The target is the BRCT domain of DNA ligase from Rubrobacter xylanophilus.

Target sequence: PEEGPLSGRRLVITGTLSRPRSEISDLIEGAGGTVTSSVSRNTDYLVAGENPGSKLERARELGVPVLDEEGLRRLLSGEERPG

Starting minibinder, 78 residues: MSEELLERLARRGYELFKRFAKRNDVEDAEPWDMEILAKQDPELREFVKEMKRILSKEERDRVYKRMYEFMMEEKARQ

Structure prediction before any mutation:
């Protein structure tokens, strides 16, 4: 599915979430988003769980918005747009 | 999946992951990114393919979690 609430959005995942990362990645892709492994200026959101690594630091440095799991859930459902 | 198999796969996976990260200067990648990175690297692709053949999605997540533990242990010894 190339269309959905995250169509055209680029997301990166870091840290430990309540669901497996592969499952979260599948949800994002199913909503039209793209999941990459590195944070860049083109990244729309960083999804951060517990014990995030250097991706959080890089996101802050580049001004990339950071979401928790609840924020991601809201984007996936189309309820709110944090950014 | 037995604990022995889990440990063996995690150790193998971590060695491949470290080599990939060093080769590509991708220091912020995490073990769970393995399936994303596999799209770009033949060694990772083959490993992920094998894991998908013999393990469920949930079991593969356990392997990645164990790899992360190795990563954190190594950092703690620095």
């Amino acid at each position: 599915p190339e269309e959905g609430p995250l169509s055209g959005r680029r997301l990166v995942i870091t840290g430990t979430l309540s669901r497996p990362r592969s499952e979260i990645s599948d949800l994002i892709e199913g909503a039209g988003g793209t999941v990459t492994s590195s944070v860049s200026r083109n990244t729309d959101y960083l999804v951060a769980g517990e014990n995030p690594g250097s991706k959080l630091e890089r996101a802050r440095e580049l001004g990339v918005p950071v979401l928790d799991e609840e924020g991601l859930r809201r984007l996936l459902s189309g309820e709110e747009r944090p950014g | 999946m037995s604990e022995e198999l889990l440990e063996r796969l995690a150790r193998r996976g971590y060695e491949l992951f470290k080599r990939f990260a060093k080769r590509n200067d991708v220091e912020d990648a995490e073990p769970w990114d393995m399936e994303i990175l596999a799209k770009q690297d033949p060694e990772l692709r083959e490993f992920v393919k094998e894991m998908k053949r013999i393990l469920s999605k949930e079991e593969r997540d356990r392997v990645y979690k164990r790899m992360y533990e190795f990563m954190m242990e190594e950092k703690a010894r620095q």

All structures here are predicted, and the changes in binding come from a computational model's assessment of them, not from measurement.

## Mutant 1: Y68M

The first parent is the starting design, in which Y68, on helix 4 of the binder, only grazes target N51. Consider Y68M, which is predicted to leave binding about where it was.

The methionine makes no lasting contact with the target. Elsewhere, binder I36 gains a contact with target S37, and binder K57 and D61 reach target S22, while two salt bridges and the packing of binder L37 are lost. The tyrosine probably contributes little in this parent, so replacing it costs little. The mutation is not kept.

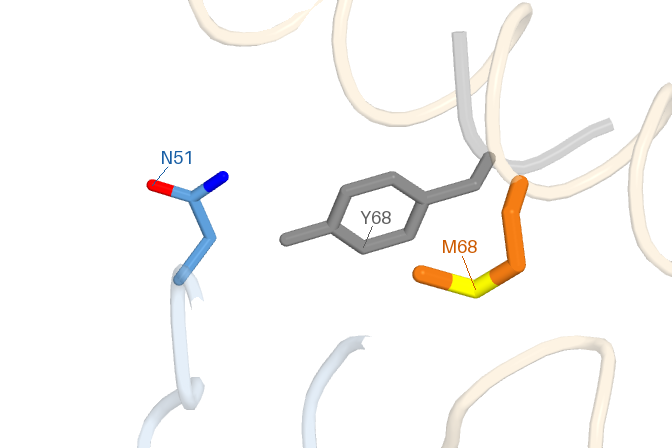
Y68M beside target N51, with the old side chain in gray, the new one in orange and the target in blue. Dashes in these pictures mark polar contacts in a single prediction; a bond that most other predictions lack is treated as absent in the text.

## Mutant 2: D33H

Binder D33, on helix 2, forms salt bridges with target R21 and K55 and rests against target S37. For D33H, the predicted outcome is a loss of affinity.

The mutant cannot be placed reliably on the target, so its contacts are unknown. Histidine is mostly uncharged at neutral pH, and it probably cannot stand in for a carboxylate that serves two positive side chains. The parent keeps D33.

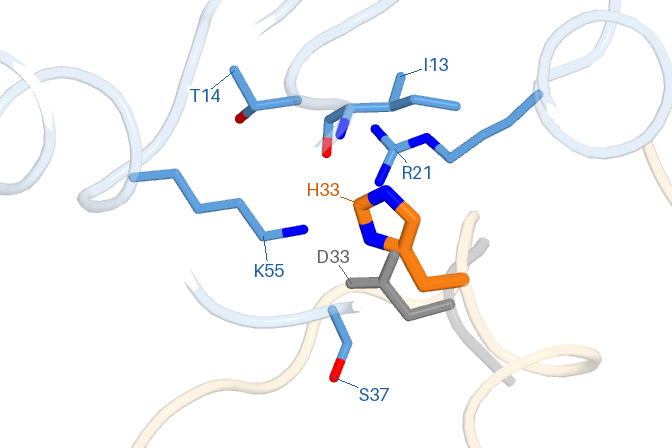
D33H laid onto the parent's pose, with target I13, T14, R21, S37 and K55.

## Mutant 3: D33W

The same aspartate, partner to target R21 and K55, now gives way to tryptophan. What D33W does, in the model, is reduce binding.

Again no dependable bound structure emerges. The indole ring offers a broad surface but no negative charge, and the result suggests that surface alone does not repay the loss of the salt bridges. The parent is unchanged.

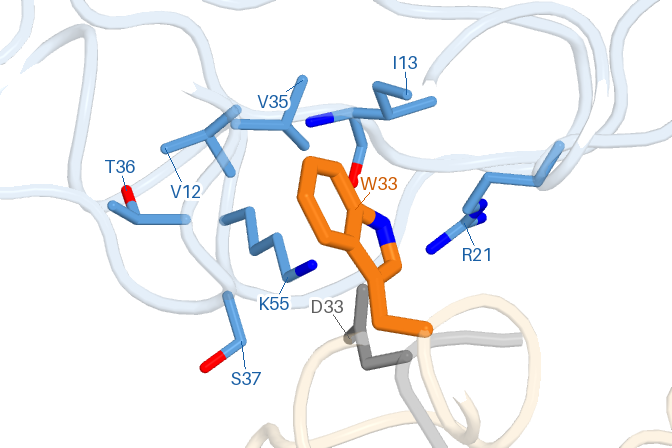
D33W laid onto the parent's pose, among target residues including R21, V35, S37 and K55.

## Mutant 4: D61I

Binder D61, on helix 4, lies just within reach of target P20 and R21. Binding after D61I is predicted to be weaker.

The position of the binder on the target becomes uncertain, which the faint contacts of the aspartate do not explain. One possibility is that isoleucine, branched close to the backbone, fits this site awkwardly. D61 stays.

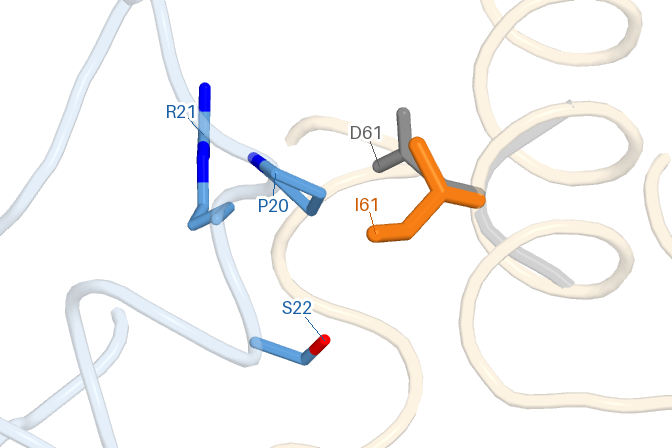
D61I laid onto the parent's pose, with target P20, R21 and S22.

## Mutant 5: W32Y

Binder W32, on helix 2, lies against target R21. Compared with the parent, W32Y is predicted to enhance affinity greatly.

The tyrosine keeps the contact with R21, settles against the target loop at G15 and T16, and forms a hydrogen bond to T16. Its smaller ring, tipped with a hydroxyl, seems to suit this loop better than an indole does. Helix 4 also engages more closely: binder D61 bonds to the backbone of target R21, and binder Y68 meets target G15 and N51, although binder L37 leaves target S37. The gain may therefore come partly from better seating of the whole binder. W32Y becomes the parent.

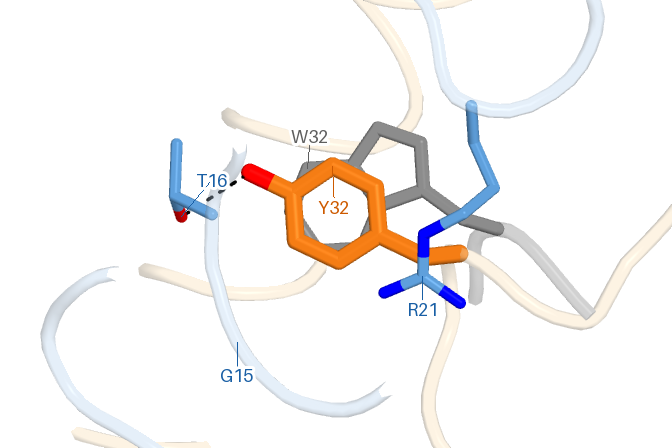
W32Y with target G15, T16 and R21.

## Mutant 6: I36M

Binder I36, on helix 2, brushes target V35, T36 and S37. On the model's assessment, I36M seems neutral for binding.

The methionine lies more fully against all three residues, and the backbone of binder E27 bonds to target S54. However, binder Y68 loses its packing with target N51, and binder D61 shifts its hydrogen bond from target R21 to S22. The gains and losses plausibly cancel, and the parent retains I36.

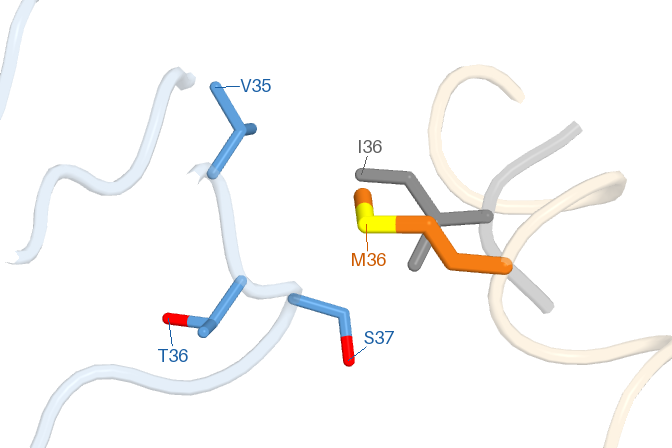
I36M with target V35, T36 and S37.

## Mutant 7: E30T

Binder E30 reaches out from a loop to form hydrogen bonds with target T14 and the backbone of G15. It also makes a salt bridge with target R21 and lies against T14 and K55. Consider E30T, which is expected to worsen binding sharply.

No trustworthy arrangement of the complex is found. Threonine can form hydrogen bonds, but it is short and neutral, so it probably lacks both the reach and the charge to join these partners. The mutation is discarded.

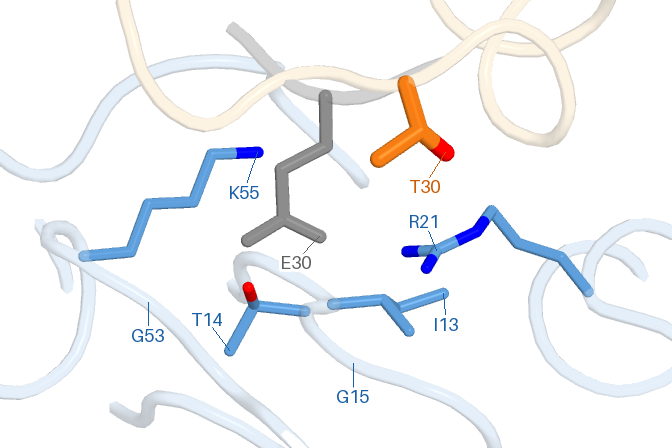
E30T among target residues including T14, G15, R21 and K55.

## Mutant 8: Y68Q

In the present parent, binder Y68 rests on target G15 and N51 and forms hydrogen bonds to the backbone of N51 and G53. The predicted outcome of Y68Q is a loss of affinity.

The glutamine holds no steady contact, and new packing between binder I36 and target T36 apparently does not compensate. The neutral result for Y68M comes from a parent in which the tyrosine is hardly engaged. Although the replacements differ, the comparison suggests that a residue's value depends on the surrounding design. Y68 stays.

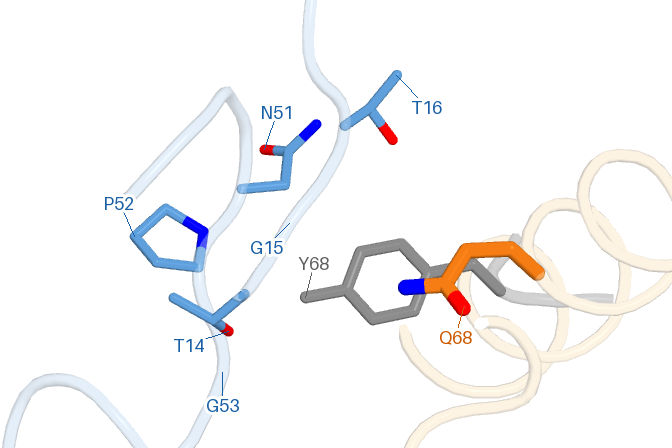
Y68Q with target T14 to T16 and N51 to G53.

## Mutant 9: D61W

Binder D61 now sits against target P20 and bonds to the backbone of R21. What D61W does, according to the prediction, is leave binding much as it was.

The tryptophan gives up the hydrogen bond and spreads over target S18, R19 and P20. This looks like an even exchange of a polar contact for a wider surface, and it implies that a negative charge is not essential here. The mutation is not carried forward.

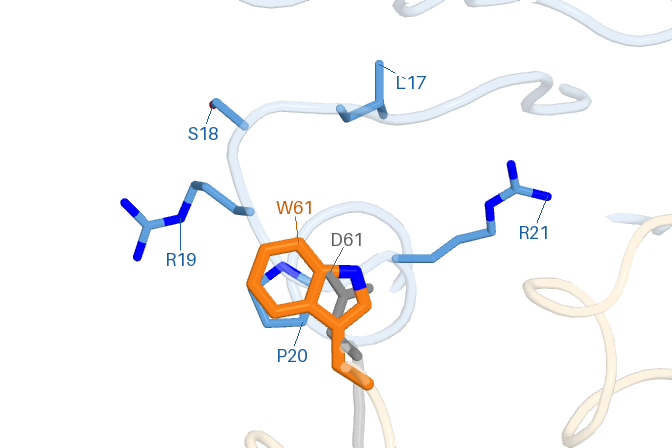
D61W with the target stretch from L17 to R21.

## Mutant 10: Y32D

Binder Y32 covers target G15, T16 and R21, with a hydrogen bond to T16. Binding after Y32D is computed to be weaker.

The aspartate touches only R21. Binder Y68 loses its packing with target N51, binder D61 moves its hydrogen bond to target S22, and the backbone of binder E27 picks up target S54. An acid beside an arginine might look attractive, but this one is probably too short to reach the G15 and T16 loop. The parent keeps Y32.

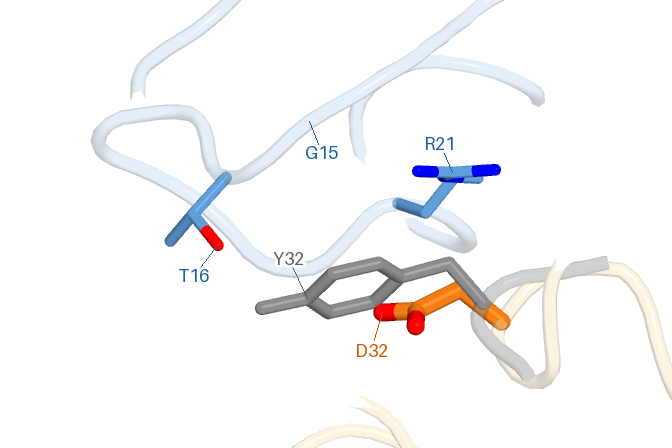
Y32D with target G15, T16 and R21.

## Mutant 11: D33A

Alanine trims binder D33 to a methyl group, removing the carboxylate that pairs with target R21 and K55. Compared with the parent, D33A is predicted to reduce affinity greatly.

The model finds no convincing way to seat this mutant. Histidine and tryptophan might be blamed for crowding the site, but alanine cannot. The simplest explanation for all three is the loss of the carboxylate, and D33 is retained.

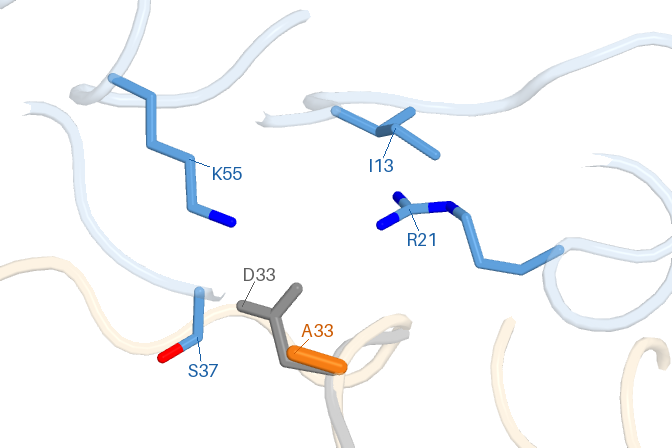
D33A laid onto the parent's pose, with target I13, R21, S37 and K55.

## Mutant 12: Y32E

Glutamate, one carbon longer than aspartate, replaces the binder tyrosine that spans target G15, T16 and R21. In the model, Y32E hurts binding.

The glutamate lies against R21 and forms a salt bridge with it, yet leaves G15 and T16 uncovered. The other contacts shift just as they do with Y32D. Fitting the loop appears to matter more at this position than pairing with the arginine, and Y32 stays.

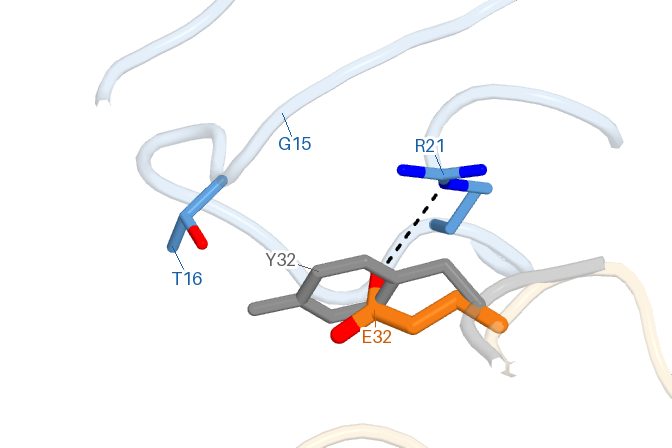
Y32E with target G15, T16 and R21.

## Mutant 13: I36T

Binder I36 makes only light contact with target V35, T36 and S37. Consider I36T, which is predicted to worsen binding severely.

The smaller, more polar threonine has no stable target contact. Binder Y32 also loses its packing with target G15 and T16, and binder D33 its salt bridge with target R21, while new hydrogen bonds appear at target S22 and S54. Since methionine is tolerated, a sizeable nonpolar side chain here may help position helix 2 so that its other residues reach their partners. The mutation is dropped.

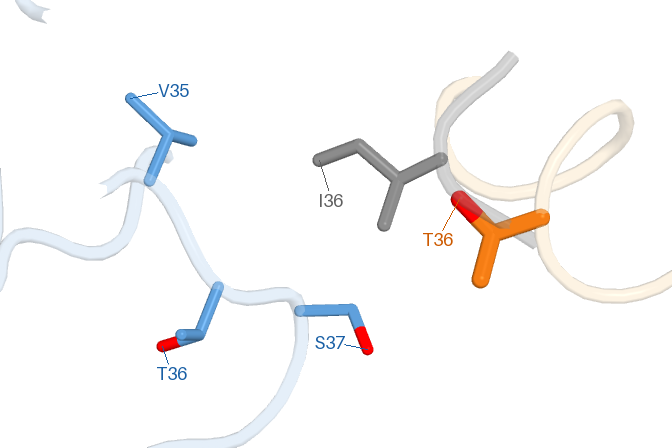
Binder mutation I36T with target V35, T36 and S37.

## Mutant 14: E35N

Binder E35, on helix 2, has no consistent contact with the target. The predicted outcome of E35N is a gain of affinity.

The asparagine merely skims target S22. Binder I36 gains packing with target T36, and binder K57 with target E23, while binder Y68 loses its packing with target N51. These contacts do not clearly explain the gain, which may arise indirectly from removing a charge or adjusting the fit. The design carrying W32Y+E35N becomes the parent.

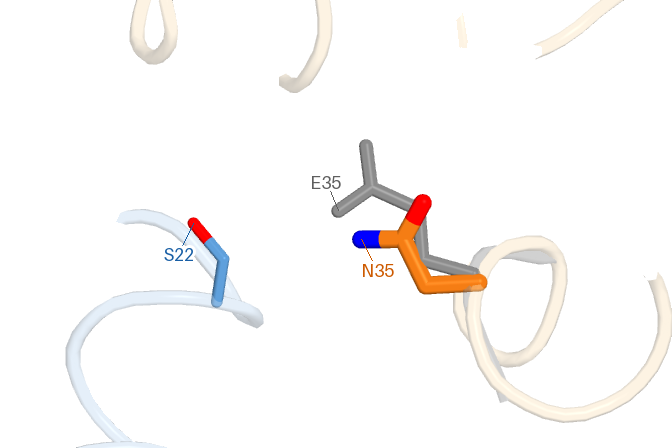
E35N with target S22.

## Mutant 15: Y68T

Binder Y68 still lies on target G15 and bonds to the backbone of N51 and G53. What Y68T does, in the prediction, is reduce binding by a large margin.

The threonine has no lasting hold on the target. Binder M72 comes to rest on target N51, and binder K57 leaves target E23. Both tyrosine and threonine carry a hydroxyl, but presumably only the long, rigid ring can deliver it to the target backbone. The parent is unchanged.

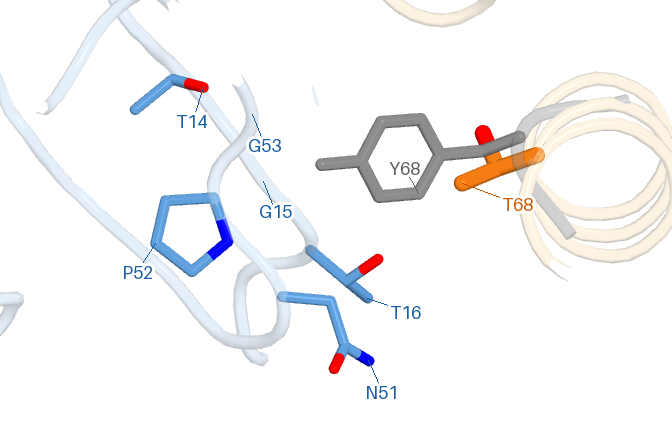
Y68T with target T14 to T16 and N51 to G53.

## Mutant 16: Y68Q

Glutamine again replaces binder Y68, now in the W32Y+E35N parent, where the tyrosine links target G15 with N51 and G53. Binding after Y68Q is expected to be much weaker.

The glutamine only grazes target G15 and T16. Binder D33 and D61 lose their bonds to target R21, and binder K57 its contact with target E23, though binder D61 finds target S22 and binder M72 meets target N51. In neither parent does a flexible amide seem able to replace the ring and its hydroxyl. Y68 is kept.

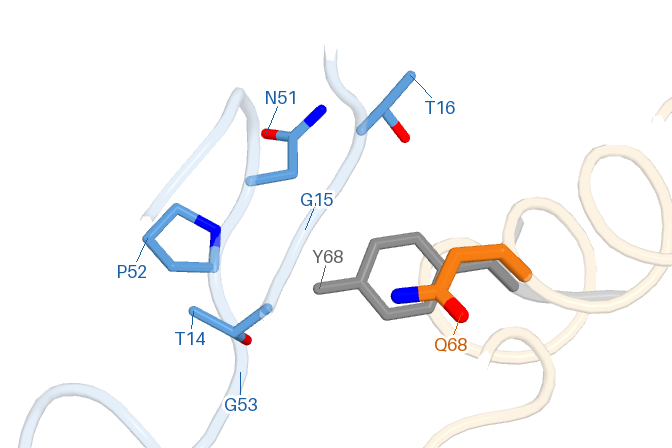
Y68Q among target residues including G15, T16, N51 and G53.

## Mutant 17: Y32W

This mutation restores the original tryptophan in place of binder Y32, which contacts target G15, T16 and R21. Compared with the parent, Y32W is predicted to reduce affinity greatly.

The tryptophan again touches only R21, and binder E30 and D33 both lose their salt bridges to that arginine. New hydrogen bonds to target S22 and S54 evidently do not make up the difference. The reversion supports the view that the tyrosine's fit to the loop still matters with E35N present, and Y32 remains.

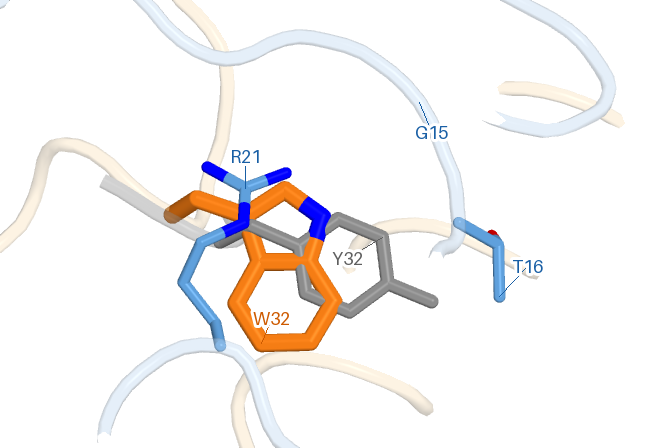
Y32W with target G15, T16 and R21.

## Mutant 18: E30L

Leucine replaces binder E30, the loop residue that ties together target T14, G15, R21 and K55. By the model's estimate, E30L hurts binding badly.

The bound arrangement is too uncertain to give new contacts. Leucine supplies bulk, but its side chain can neither accept hydrogen bonds nor pair with a positive charge. Taken with E30T, this points to the carboxylate as the important feature. The parent keeps E30.

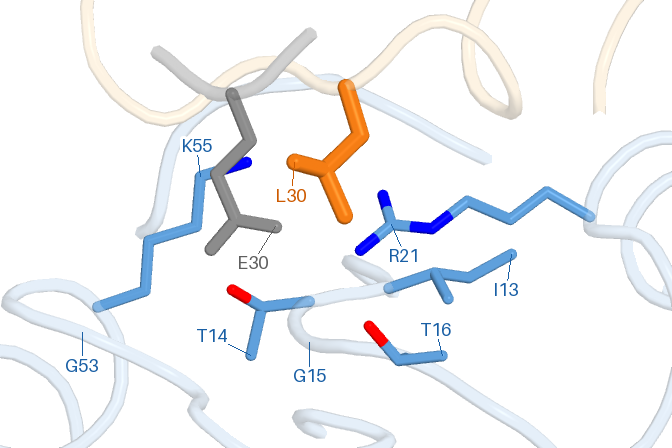
E30L among target residues including T14, G15, R21 and K55.

## Mutant 19: K57V

Binder K57, on helix 4, lies along target S22 and E23 and forms a salt bridge with target D26. Consider K57V, which is predicted to improve binding.

The valine exchanges those contacts for packing against target P20. A compact nonpolar side chain on a proline ring may be worth more than a surface salt bridge, which competes with water and restrains a flexible lysine. Binder E30 and D33 also lose their salt bridges with target R21, suggesting that their value lies more in their other contacts. K57V is carried forward.

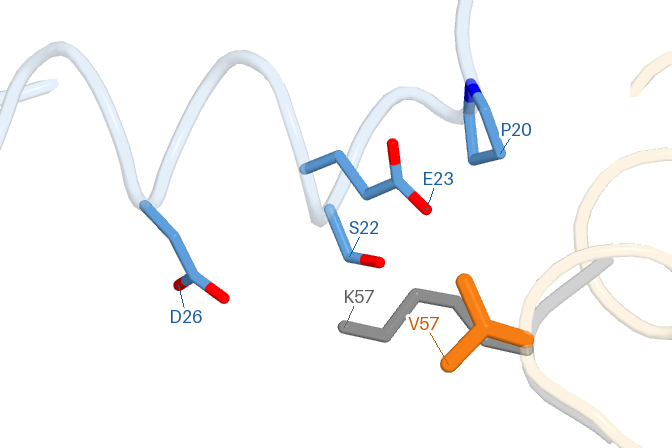
K57V with target P20, S22, E23 and D26.

## What the target wants from a binder

The best design carries W32Y+E35N+K57V. Its interface is modelled with confidence, and it is predicted to bind far better than the starting design.

Final sequence: MSEELLERLARRGYELFKRFAKRNDVEDAEPYDMNILAKQDPELREFVKEMKRILSVEERDRVYKRMYEFMMEEKARQ

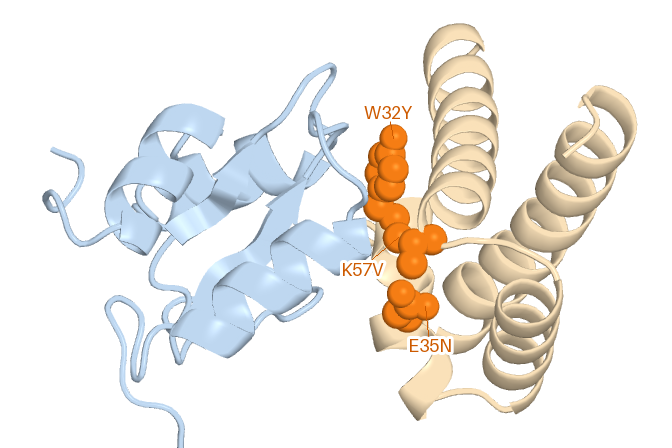
The whole final complex, with the target in pale blue, the binder in pale orange and the side chains changed by W32Y+E35N+K57V as orange spheres.

The predictions favor an interface built on two acids and two tyrosines. Binder E30 supplies hydrogen bonds to target T14 and the backbone of G15, and binder D33 pairs with target K55. Binder Y32 covers target G15, T16 and R21 and bonds to T16. With Y32 in place, binder Y68 also rests on target G15 and bonds to the backbone of N51 and G53.

Around this core, the predictions favor a sizeable nonpolar residue, isoleucine or methionine, at binder position 36, facing target V35 to S37. They prefer valine to lysine at position 57, beside target P20, and asparagine to glutamate at position 35, for less evident reasons. Position 61 accepts aspartate or tryptophan, while isoleucine is disfavored in the starting design.

The changes to avoid, by these predictions, are removing the carboxylate at binder position 30 or 33, placing tryptophan or an acid at 32, putting threonine at 36, and replacing an engaged Y68 with a smaller polar residue. An added salt bridge is not enough to improve a design: the modelled target favors binders that keep both acids in place and fit both tyrosines against its glycine-containing loops.